# Fitting a minibinder to the ACT domain protein FN1487

A site built from strands and helices poses a mixed chemical problem. Backbone groups need hydrogen-bond partners, nonpolar side chains favor shelter from water, and charged groups are costly to bury alone. A binder has to accommodate them all with one fold.

Here that site belongs to the UPF0735 ACT domain-containing protein FN1487 from Fusobacteriaceae, and the binder is a 73-residue miniprotein. All structures and outcomes come from computational predictions of the complex, with nothing measured in the lab.

Target sequence: MAFKKKDTENKEFYIVDKRILPKSIQNVIKVNDLILKTKMSKYSAIKKVGISRSTYYKYKDFIKPFYEGGEDRIYSLHLSLKDRVGILSDVLDVIAREKISILTVVQNMAVDGVAKSTILIKLSESMQKKVDKIISKIGKVEGIADIRITGSN

Starting binder: GPLRMRLQAIWQGDVDEEAVARRASRRLGKPVRALRRRYFVMFEVLLDESEEERIVEVESIIREEINRAVAAQ

The predicted pose of the binder on its target:
């Protein structure tokens, strides 16, 4: 018996150590791992692990690896902004509109009409691939004199 | 003269920002201002240059109070 796709839209997920799961569920995990790592067919992987097809298809979509989609990283945006009302706010609006997680902003008081700001953002693996595009969008905000980005070590 | 900094902790979601600001201010012993914007709320603390090492403490306390307020809704 297999669960419908609709169920995945409203599911609650928890992170648990796989060793506390029932053996049948641990075996479903083994099948999924084999398919992912070796690219063998589902049929072959099911046979190799030794569970029924019905058990596999019943549970396969309710178990996901924890780090699917890669690891988030923290980046520092270093901005030199003209000392004009609204520039930092406009930058934050661009970042938020891109659905990028903003953590902390530190802005120094302006010196010679320029305020230095550091913005900590958290980028998903997919967003890391588009970092140059993201910087370009931010750089279009009027009043930015300089923008640089560094990754966390 | 010594430089001054604005530290802003950002939350992109619903939260009782006045409760967060009040609780964080009490813990920090400094004013915390909540500024609601279209896509986020900003919790602002002013720091002197001599307080630069408190940036981590300030961020941590504000984030804890955000998390508490979010969990309560």
């Amino acid at each position: 018996m297999a669960f419908k796709k609709k169920d995945t839209e409203n599911k609650e997920f928890y992170i648990v150590d796989k060793r506390i799961l029932p053996k049948s569920i641990q075996n479903v995990i083994k099948v999924n791992d084999l398919i992912l790592k070796t690219k063998m067919s589902k049929y072959s992987a099911i046979k190799k692990v030794g569970i029924s097809r019905s058990t596999y298809y019943k549970y396969k979509d309710f178990i996901k690896p924890f780090y699917e989609g890669g690891e988030d990283r923290i980046y520092s945006l270093h901005l030199s902004l003209k000392d004009r009302v609204g520039i930092l706010s406009d930058v934050l609006d661009v970042i938020a509109r891109e659905k990028i997680s903003i953590l902390t902003v530190v802005q120094n008081m302006a010196v010679d009409g320029v305020a230095k700001s550091t913005i900590l953002i958290k980028l998903s693996e997919s967003m890391q691939k588009k970092v140059d595009k993201i910087i370009s969008k931010i750089g279009k905000v009027e009043g930015i004199a300089d923008i640089r980005i560094t990754g966390s070590n | 003269g010594p430089l001054r900094m604005r530290l802003q902790a950002i939350w992109q979601g619903d939260v009782d920002e006045e409760a967060v600001a009040r609780r964080a201010s009490r813990r920090l012993g400094k004013p915390v201002r909540a500024l609601r914007r279209r896509y986020f709320v900003m919790f602002e603390v002013l720091l002197d240059e001599s307080e630069e090492e408190r940036i981590v403490e300030v961020e941590s306390i504000i984030r804890e109070e955000i998390n508490r307020a979010v969990a309560a809704q």

Each trial makes a mutation in the reference, the best design so far. The starting binder is the first reference.

## 1. L3->P

Problem: L3 sits in a loop just before the binder's first strand. Its contacts are unknown, because the starting design cannot be placed reliably on the target. What does proline do here?

Solution: The design ranks better and becomes the reference. P3 only grazes target M109, so direct contact explains little. Proline's ring may restrain the backbone leading into the strand.

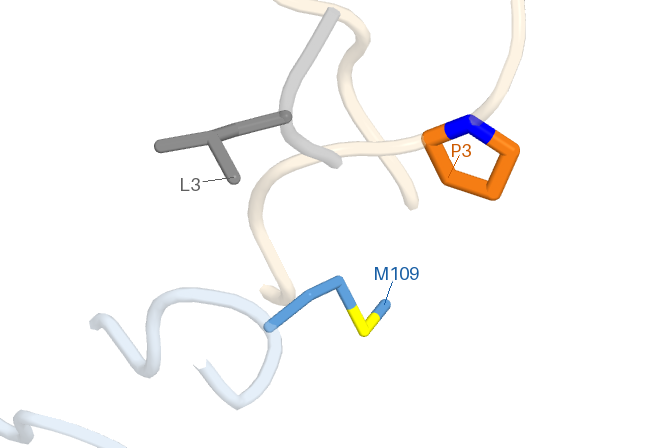
L3->P near target M109, with the old binder overlaid on the new pose, the old side chain gray, the new one orange and the target residue blue. Throughout, dashed lines are the polar contacts of just the one model drawn; a bond that most other predictions lack is treated as absent in the text.

## 2. R4->H

Problem: Binder R4, in the first strand, shares a backbone hydrogen bond with target M109. Does switching to histidine matter?

Solution: The ranking is essentially unchanged, and the reference keeps R4. H4 makes the same bond, probably because main-chain pairing asks little of this side chain.

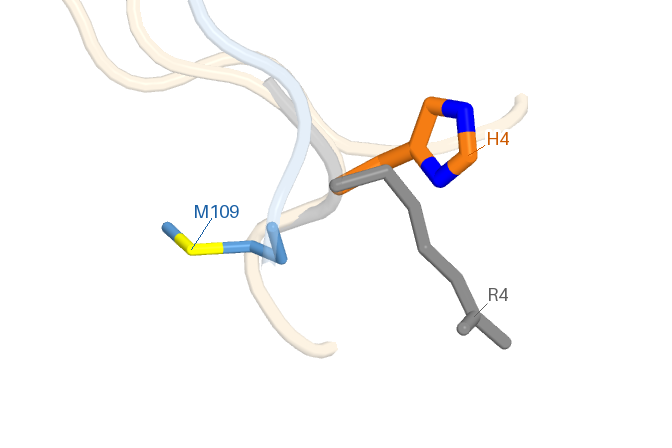
R4->H beside target M109.

## 3. I10->Q

Problem: Farther along that strand, I10 rests against target I102, L103 and V105 and pairs its backbone with L103. How does glutamine fare?

Solution: The modelled interface deteriorates sharply, and I10 stays. The variant has no dependable position on the target. A polar amide is likely a poor match for this hydrocarbon patch, where it would shed water without gaining suitable partners.

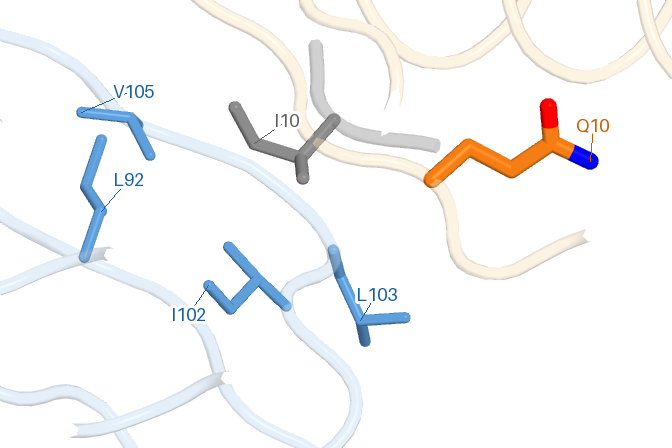
I10->Q among target L92, I102, L103 and V105.

## 4. L7->F

Problem: L7, in the middle of the binder's first strand, lies against target T104 and V106. What follows from a larger, aromatic side chain?

Solution: The variant ranks worse and is set aside. F7 touches the same residues, but binder Y39 loses contact with target D93, and binder E59 loses its hydrogen bond to target T104. The rigid ring may shift how the binder sits.

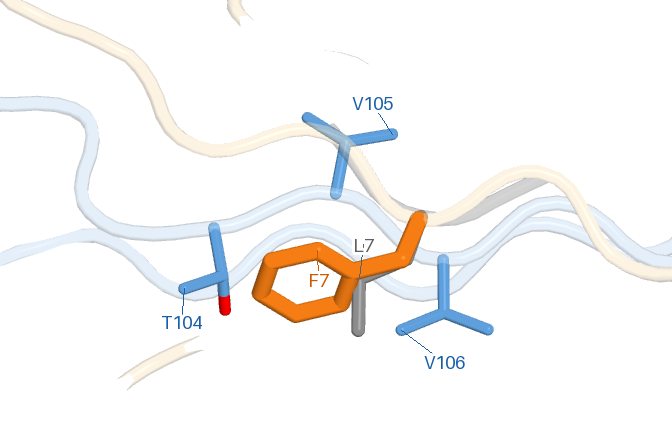
L7->F with target T104, V105 and V106.

## 5. A9->V

Problem: Binder A9, also in the first strand, only brushes target L103 and T104. What happens with valine?

Solution: The modelled interface improves greatly, and V9 joins P3 in the reference. V9 itself just skims L103. Binder R63 gains a hydrogen bond to target T104, while binder M5 loses its packing against target N108, and binder L7 against T104 and V106. These contacts do not account for so large a gain. Valine's preference for strand geometry may help organize this segment.

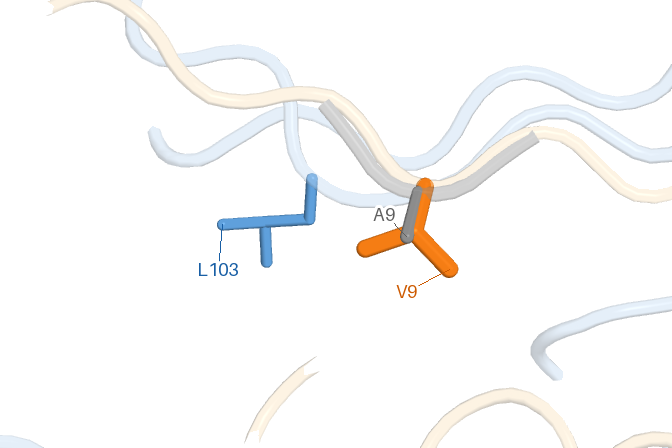
A9->V near target L103, with the old binder superimposed on the new pose.

## 6. E59->T

Problem: E59, in the binder's second helix, packs against target K37 and T104, forming a salt bridge with the lysine and a hydrogen bond with the threonine. How does threonine compare at this position?

Solution: It ranks far worse, so E59 remains. T59 scarcely reaches T104, the salt bridge is gone, and binder I10 no longer packs against target L103. Threonine probably lacks both the length and the charge this spot calls for.

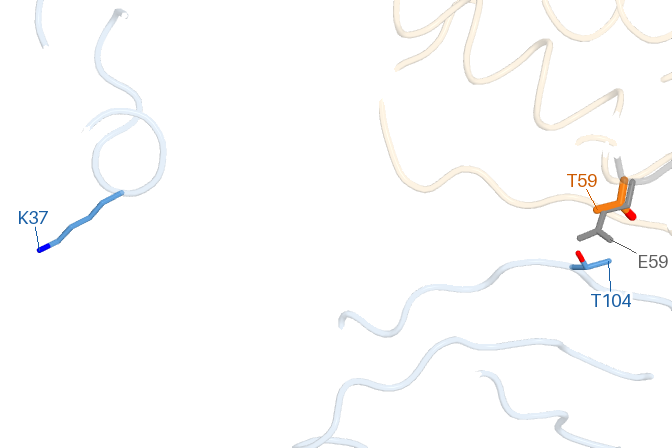
E59->T with target K37 and T104.

## 7. Q12->F

Problem: In the loop after the first strand, binder Q12 hydrogen-bonds to the backbone of target I100 and I102. What is the effect of phenylalanine?

Solution: The ranking falls steeply, and the reference is unchanged. The binder can no longer be placed with confidence. Glutamine's amide can donate hydrogen bonds to backbone carbonyls, whereas phenylalanine brings bulk without a side-chain donor, which may explain the loss.

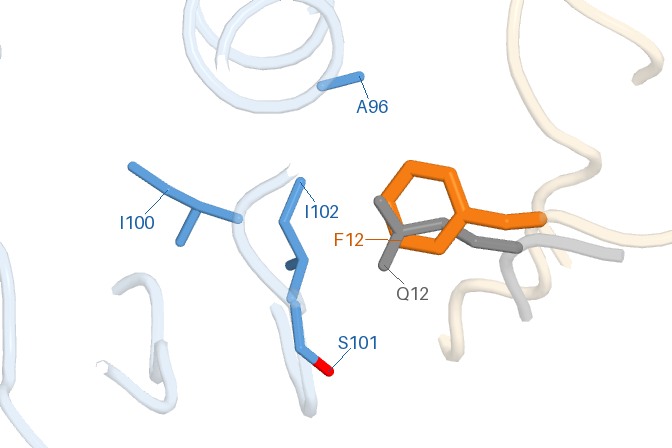
Q12->F near target A96, I100, S101 and I102.

## 8. E52->Q

Problem: E52, in the binder's second helix, contacts target M40 and K48 and forms a salt bridge with the latter. What does neutral glutamine change?

Solution: The modelled interface deteriorates, and E52 is retained. Q52 makes no consistent contact with the target. Since the two side chains are nearly the same size, the missing negative charge is the likely cause.

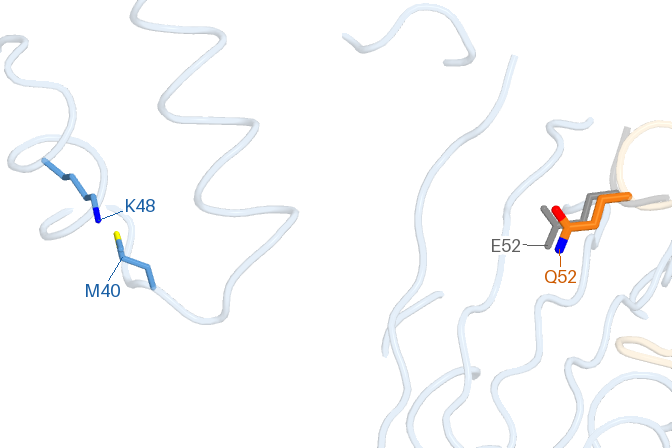
E52->Q with target M40 and K48.

## 9. Q12->H

Problem: The reference still uses loop residue Q12 to bond with the backbone of target I100 and I102. How does histidine behave there?

Solution: The two designs rank about equally, so Q12 stays. H12 hydrogen-bonds to the I102 backbone and nestles against target S101 and I102. Binder R6 gains a hydrogen bond to target Q107, and binder F40 meets I102. Unlike phenylalanine, histidine has a donor in its ring, which plausibly lets it stand in for glutamine.

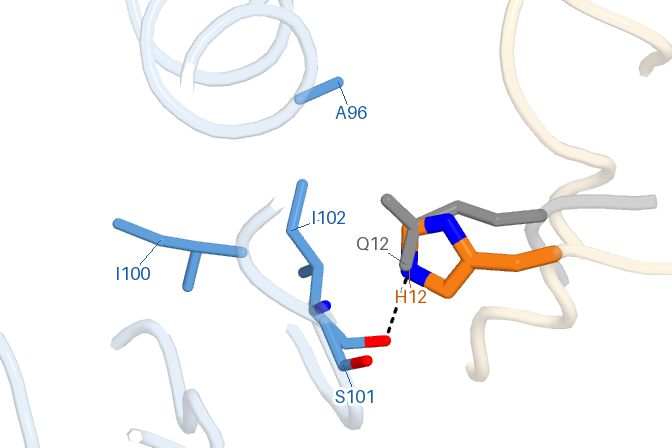
Q12->H alongside target A96, I100, S101 and I102.

## 10. E52->D

Problem: Binder E52 extends from its helix to target M40 and its salt-bridge partner K48. What happens with aspartate, which has the same charge and one less methylene group?

Solution: This design ranks worse and is not kept. D52 has no lasting contact with the target. Taken with the glutamine result, this suggests that the position needs reach as well as charge.

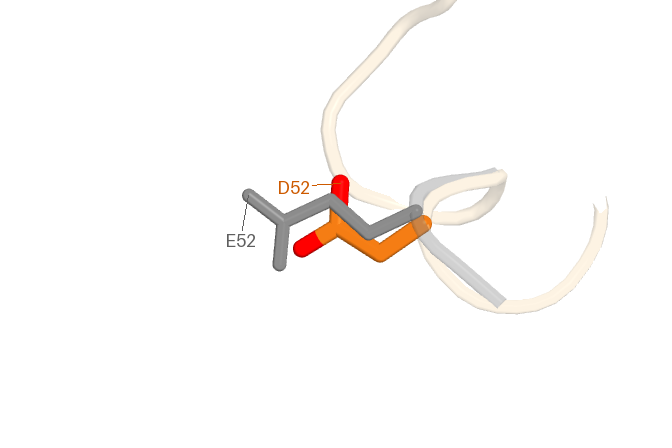
E52->D, with the old binder overlaid on the new pose.

## 11. Q12->P

Problem: Q12 links the binder's loop to the main chain of target I100 and I102. What does proline do in this loop?

Solution: The modelled interface deteriorates, leaving the reference as it is. P12 finds no stable partner, and binder Y39 loses contact with target R97, although binder R6 gains a hydrogen bond to target Q107. Proline has no hydrogen-bond donor, a likely drawback here, and may also reshape the loop.

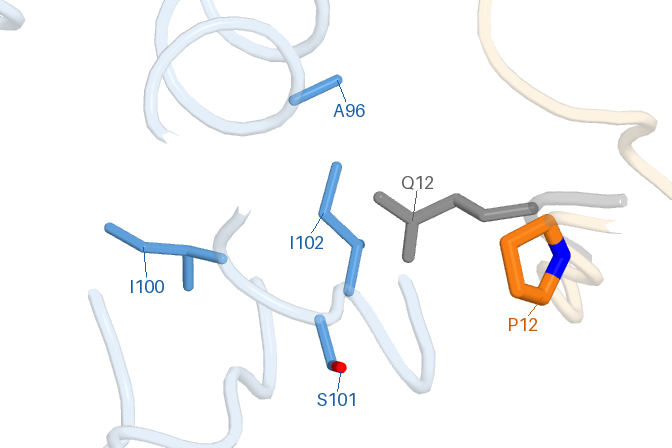
Q12->P with target A96, I100, S101 and I102.

## 12. M5->H

Problem: M5, in the binder's first strand, leans on target V106. How does histidine compare?

Solution: The variant ranks worse, and M5 stays. H5 trades the V106 contact for a hydrogen bond to target N108, and binder R6 gains one to target Q107. Such bonds must compete with water, so they may not repay the loss of methionine's nonpolar packing.

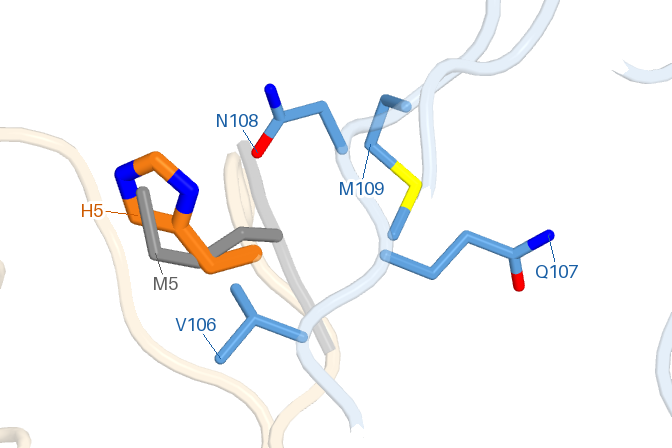
M5->H beside target V106, Q107, N108 and M109.

## 13. Q12->E

Problem: Glutamate has almost the same shape as binder Q12, the loop residue bonded to the backbone of target I100 and I102. Does exchanging the amide for a carboxylate matter?

Solution: The design ranks worse than the reference, which keeps Q12. E12 touches target S101 but loses the bonds to the backbone. Binder R6 again bonds to target Q107. A carboxylate cannot donate hydrogen bonds, which supports the inference that position 12 needs a donor.

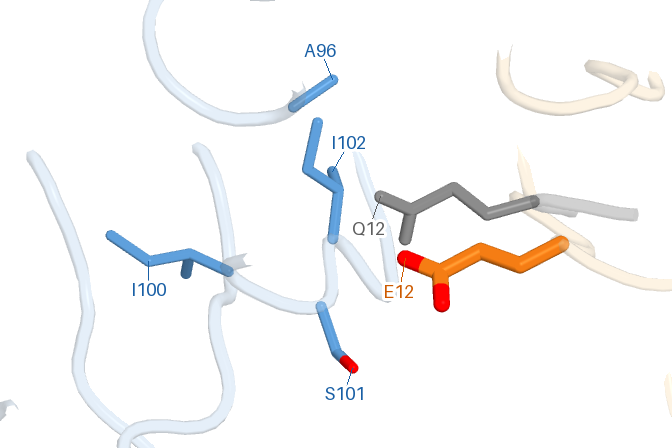
Q12->E near target A96, I100, S101 and I102.

## 14. I10->V

Problem: Binder strand residue I10 covers target I102, L103 and V105 and shares a backbone bond with L103. What comes of shortening it to valine?

Solution: The modelled interface holds roughly level, and I10 remains. V10 keeps the backbone bond but packs only against I102. Set beside the glutamine result, this suggests that a nonpolar, branched side chain matters more than its exact size.

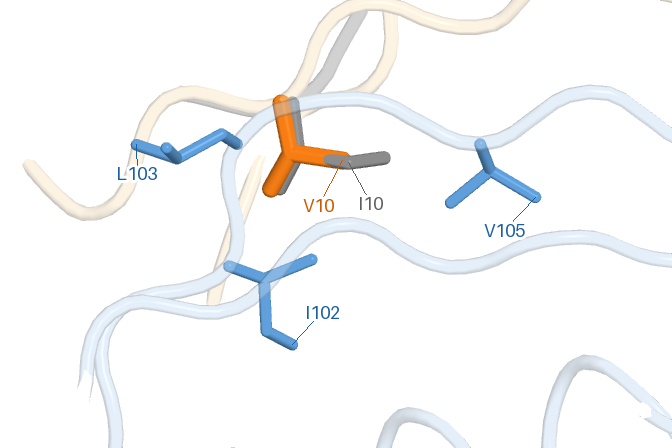
I10->V among target I102, L103 and V105.

## 15. P3->K

Problem: P3, in the binder's opening loop, makes only glancing contact with target M109. How does lysine fare?

Solution: It ranks far worse, and P3 is kept. K3 has no persistent target contact, but losing so faint a touch hardly explains the drop. Proline outranks both leucine and lysine, which points to backbone restraint as its likely contribution.

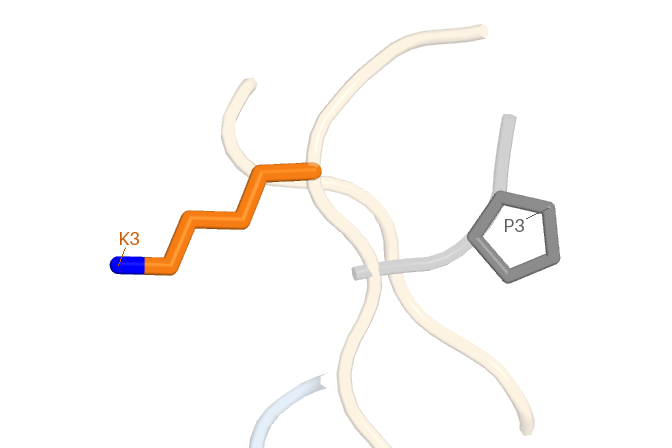
P3->K, with the old binder superimposed on the new pose.

## 16. Q8->Y

Problem: Q8, in the binder's first strand, meets target V105 through a hydrogen bond between their backbones. What does tyrosine change?

Solution: The modelled interface improves markedly, a large gain that brings Y8 into the reference with P3 and V9. Y8 keeps the backbone bond and packs against target L88 and V105. Binder M42 now reaches target L92, while binder E59 and R63 lose their hydrogen bonds to target T104. Covering more nonpolar surface probably outweighs those losses.

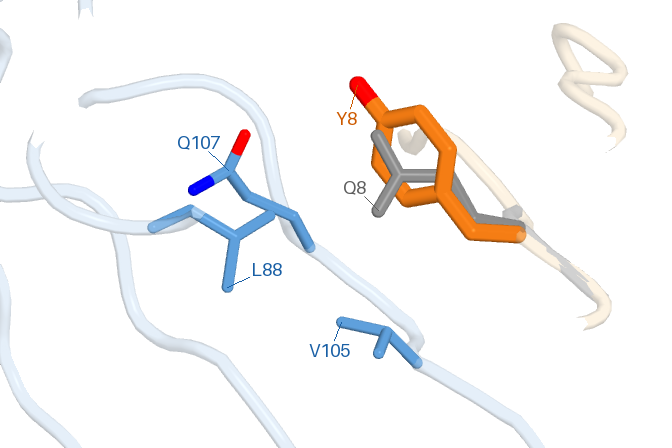
Q8->Y with target L88, V105 and Q107.

## 17. Y8->M

Problem: Binder Y8 now lies against target L88 and V105, its strand backbone paired with V105. What happens when methionine replaces it?

Solution: The ranking hardly moves, and the reference keeps Y8. M8 preserves the same packing and backbone bond. Binder E59 and R63 regain their hydrogen bonds to target T104, and binder R6 gains one to target Q107, while binder M42 loses target L92. Hydrophobic coverage seems to be what counts, with or without an aromatic ring.

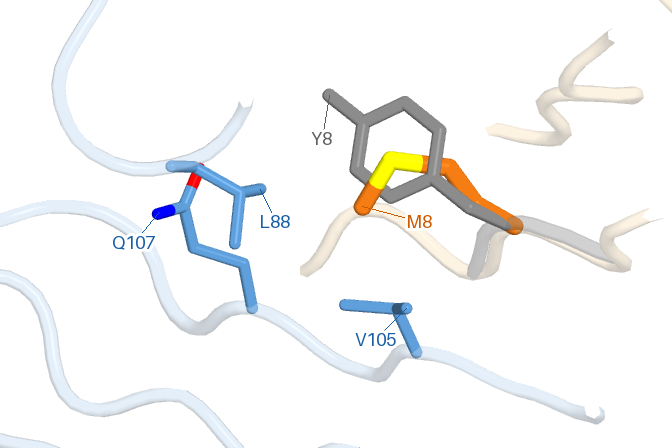
Y8->M beside target L88, V105 and Q107.

## The resulting design

The best design overall comes from trial 16. It carries L3->P, Q8->Y and A9->V, ranks far better than the start, and has a confidently predicted interface.

Final binder: GPPRMRLYVIWQGDVDEEAVARRASRRLGKPVRALRRRYFVMFEVLLDESEEERIVEVESIIREEINRAVAAQ

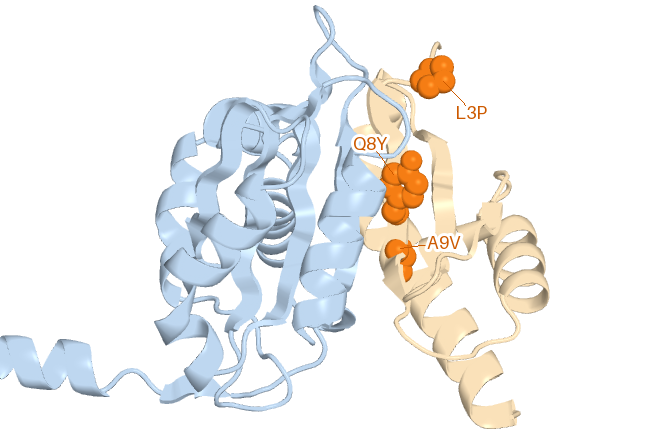
The whole final complex, with the target pale blue, the binder pale orange and the side chains that differ from the start shown as orange spheres.

## What this target wants from a binder

The predictions favor a binder strand that pairs with the target's backbone, with binder positions 4, 6, 8 and 10 bonded to target M109, Q107, V105 and L103, respectively. Nonpolar packing accompanies this pairing. Tyrosine or methionine at binder position 8 covers target L88 and V105, isoleucine or valine at 10 meets target I102, and methionine at 5 rests on target V106. Proline at 3 and valine at 9 are favored despite minimal contact, perhaps because they shape the backbone.

Beyond the strand, binder position 12 does best with glutamine or histidine, which can donate a hydrogen bond to the target's main chain. On the second helix, the predictions favor glutamate at 52 and 59, facing target K48 and K37, although only E59 retains its salt bridge in the final model. Binder Y39, F40 and M42 together cover target L92, A96 and R97, but no trial tests their contribution.

The changes that weaken the predicted interface are glutamine at binder position 10, histidine at 5, phenylalanine at 7, lysine or leucine at 3, side chains without a donor at 12, and shorter or neutral replacements for the glutamates at 52 and 59.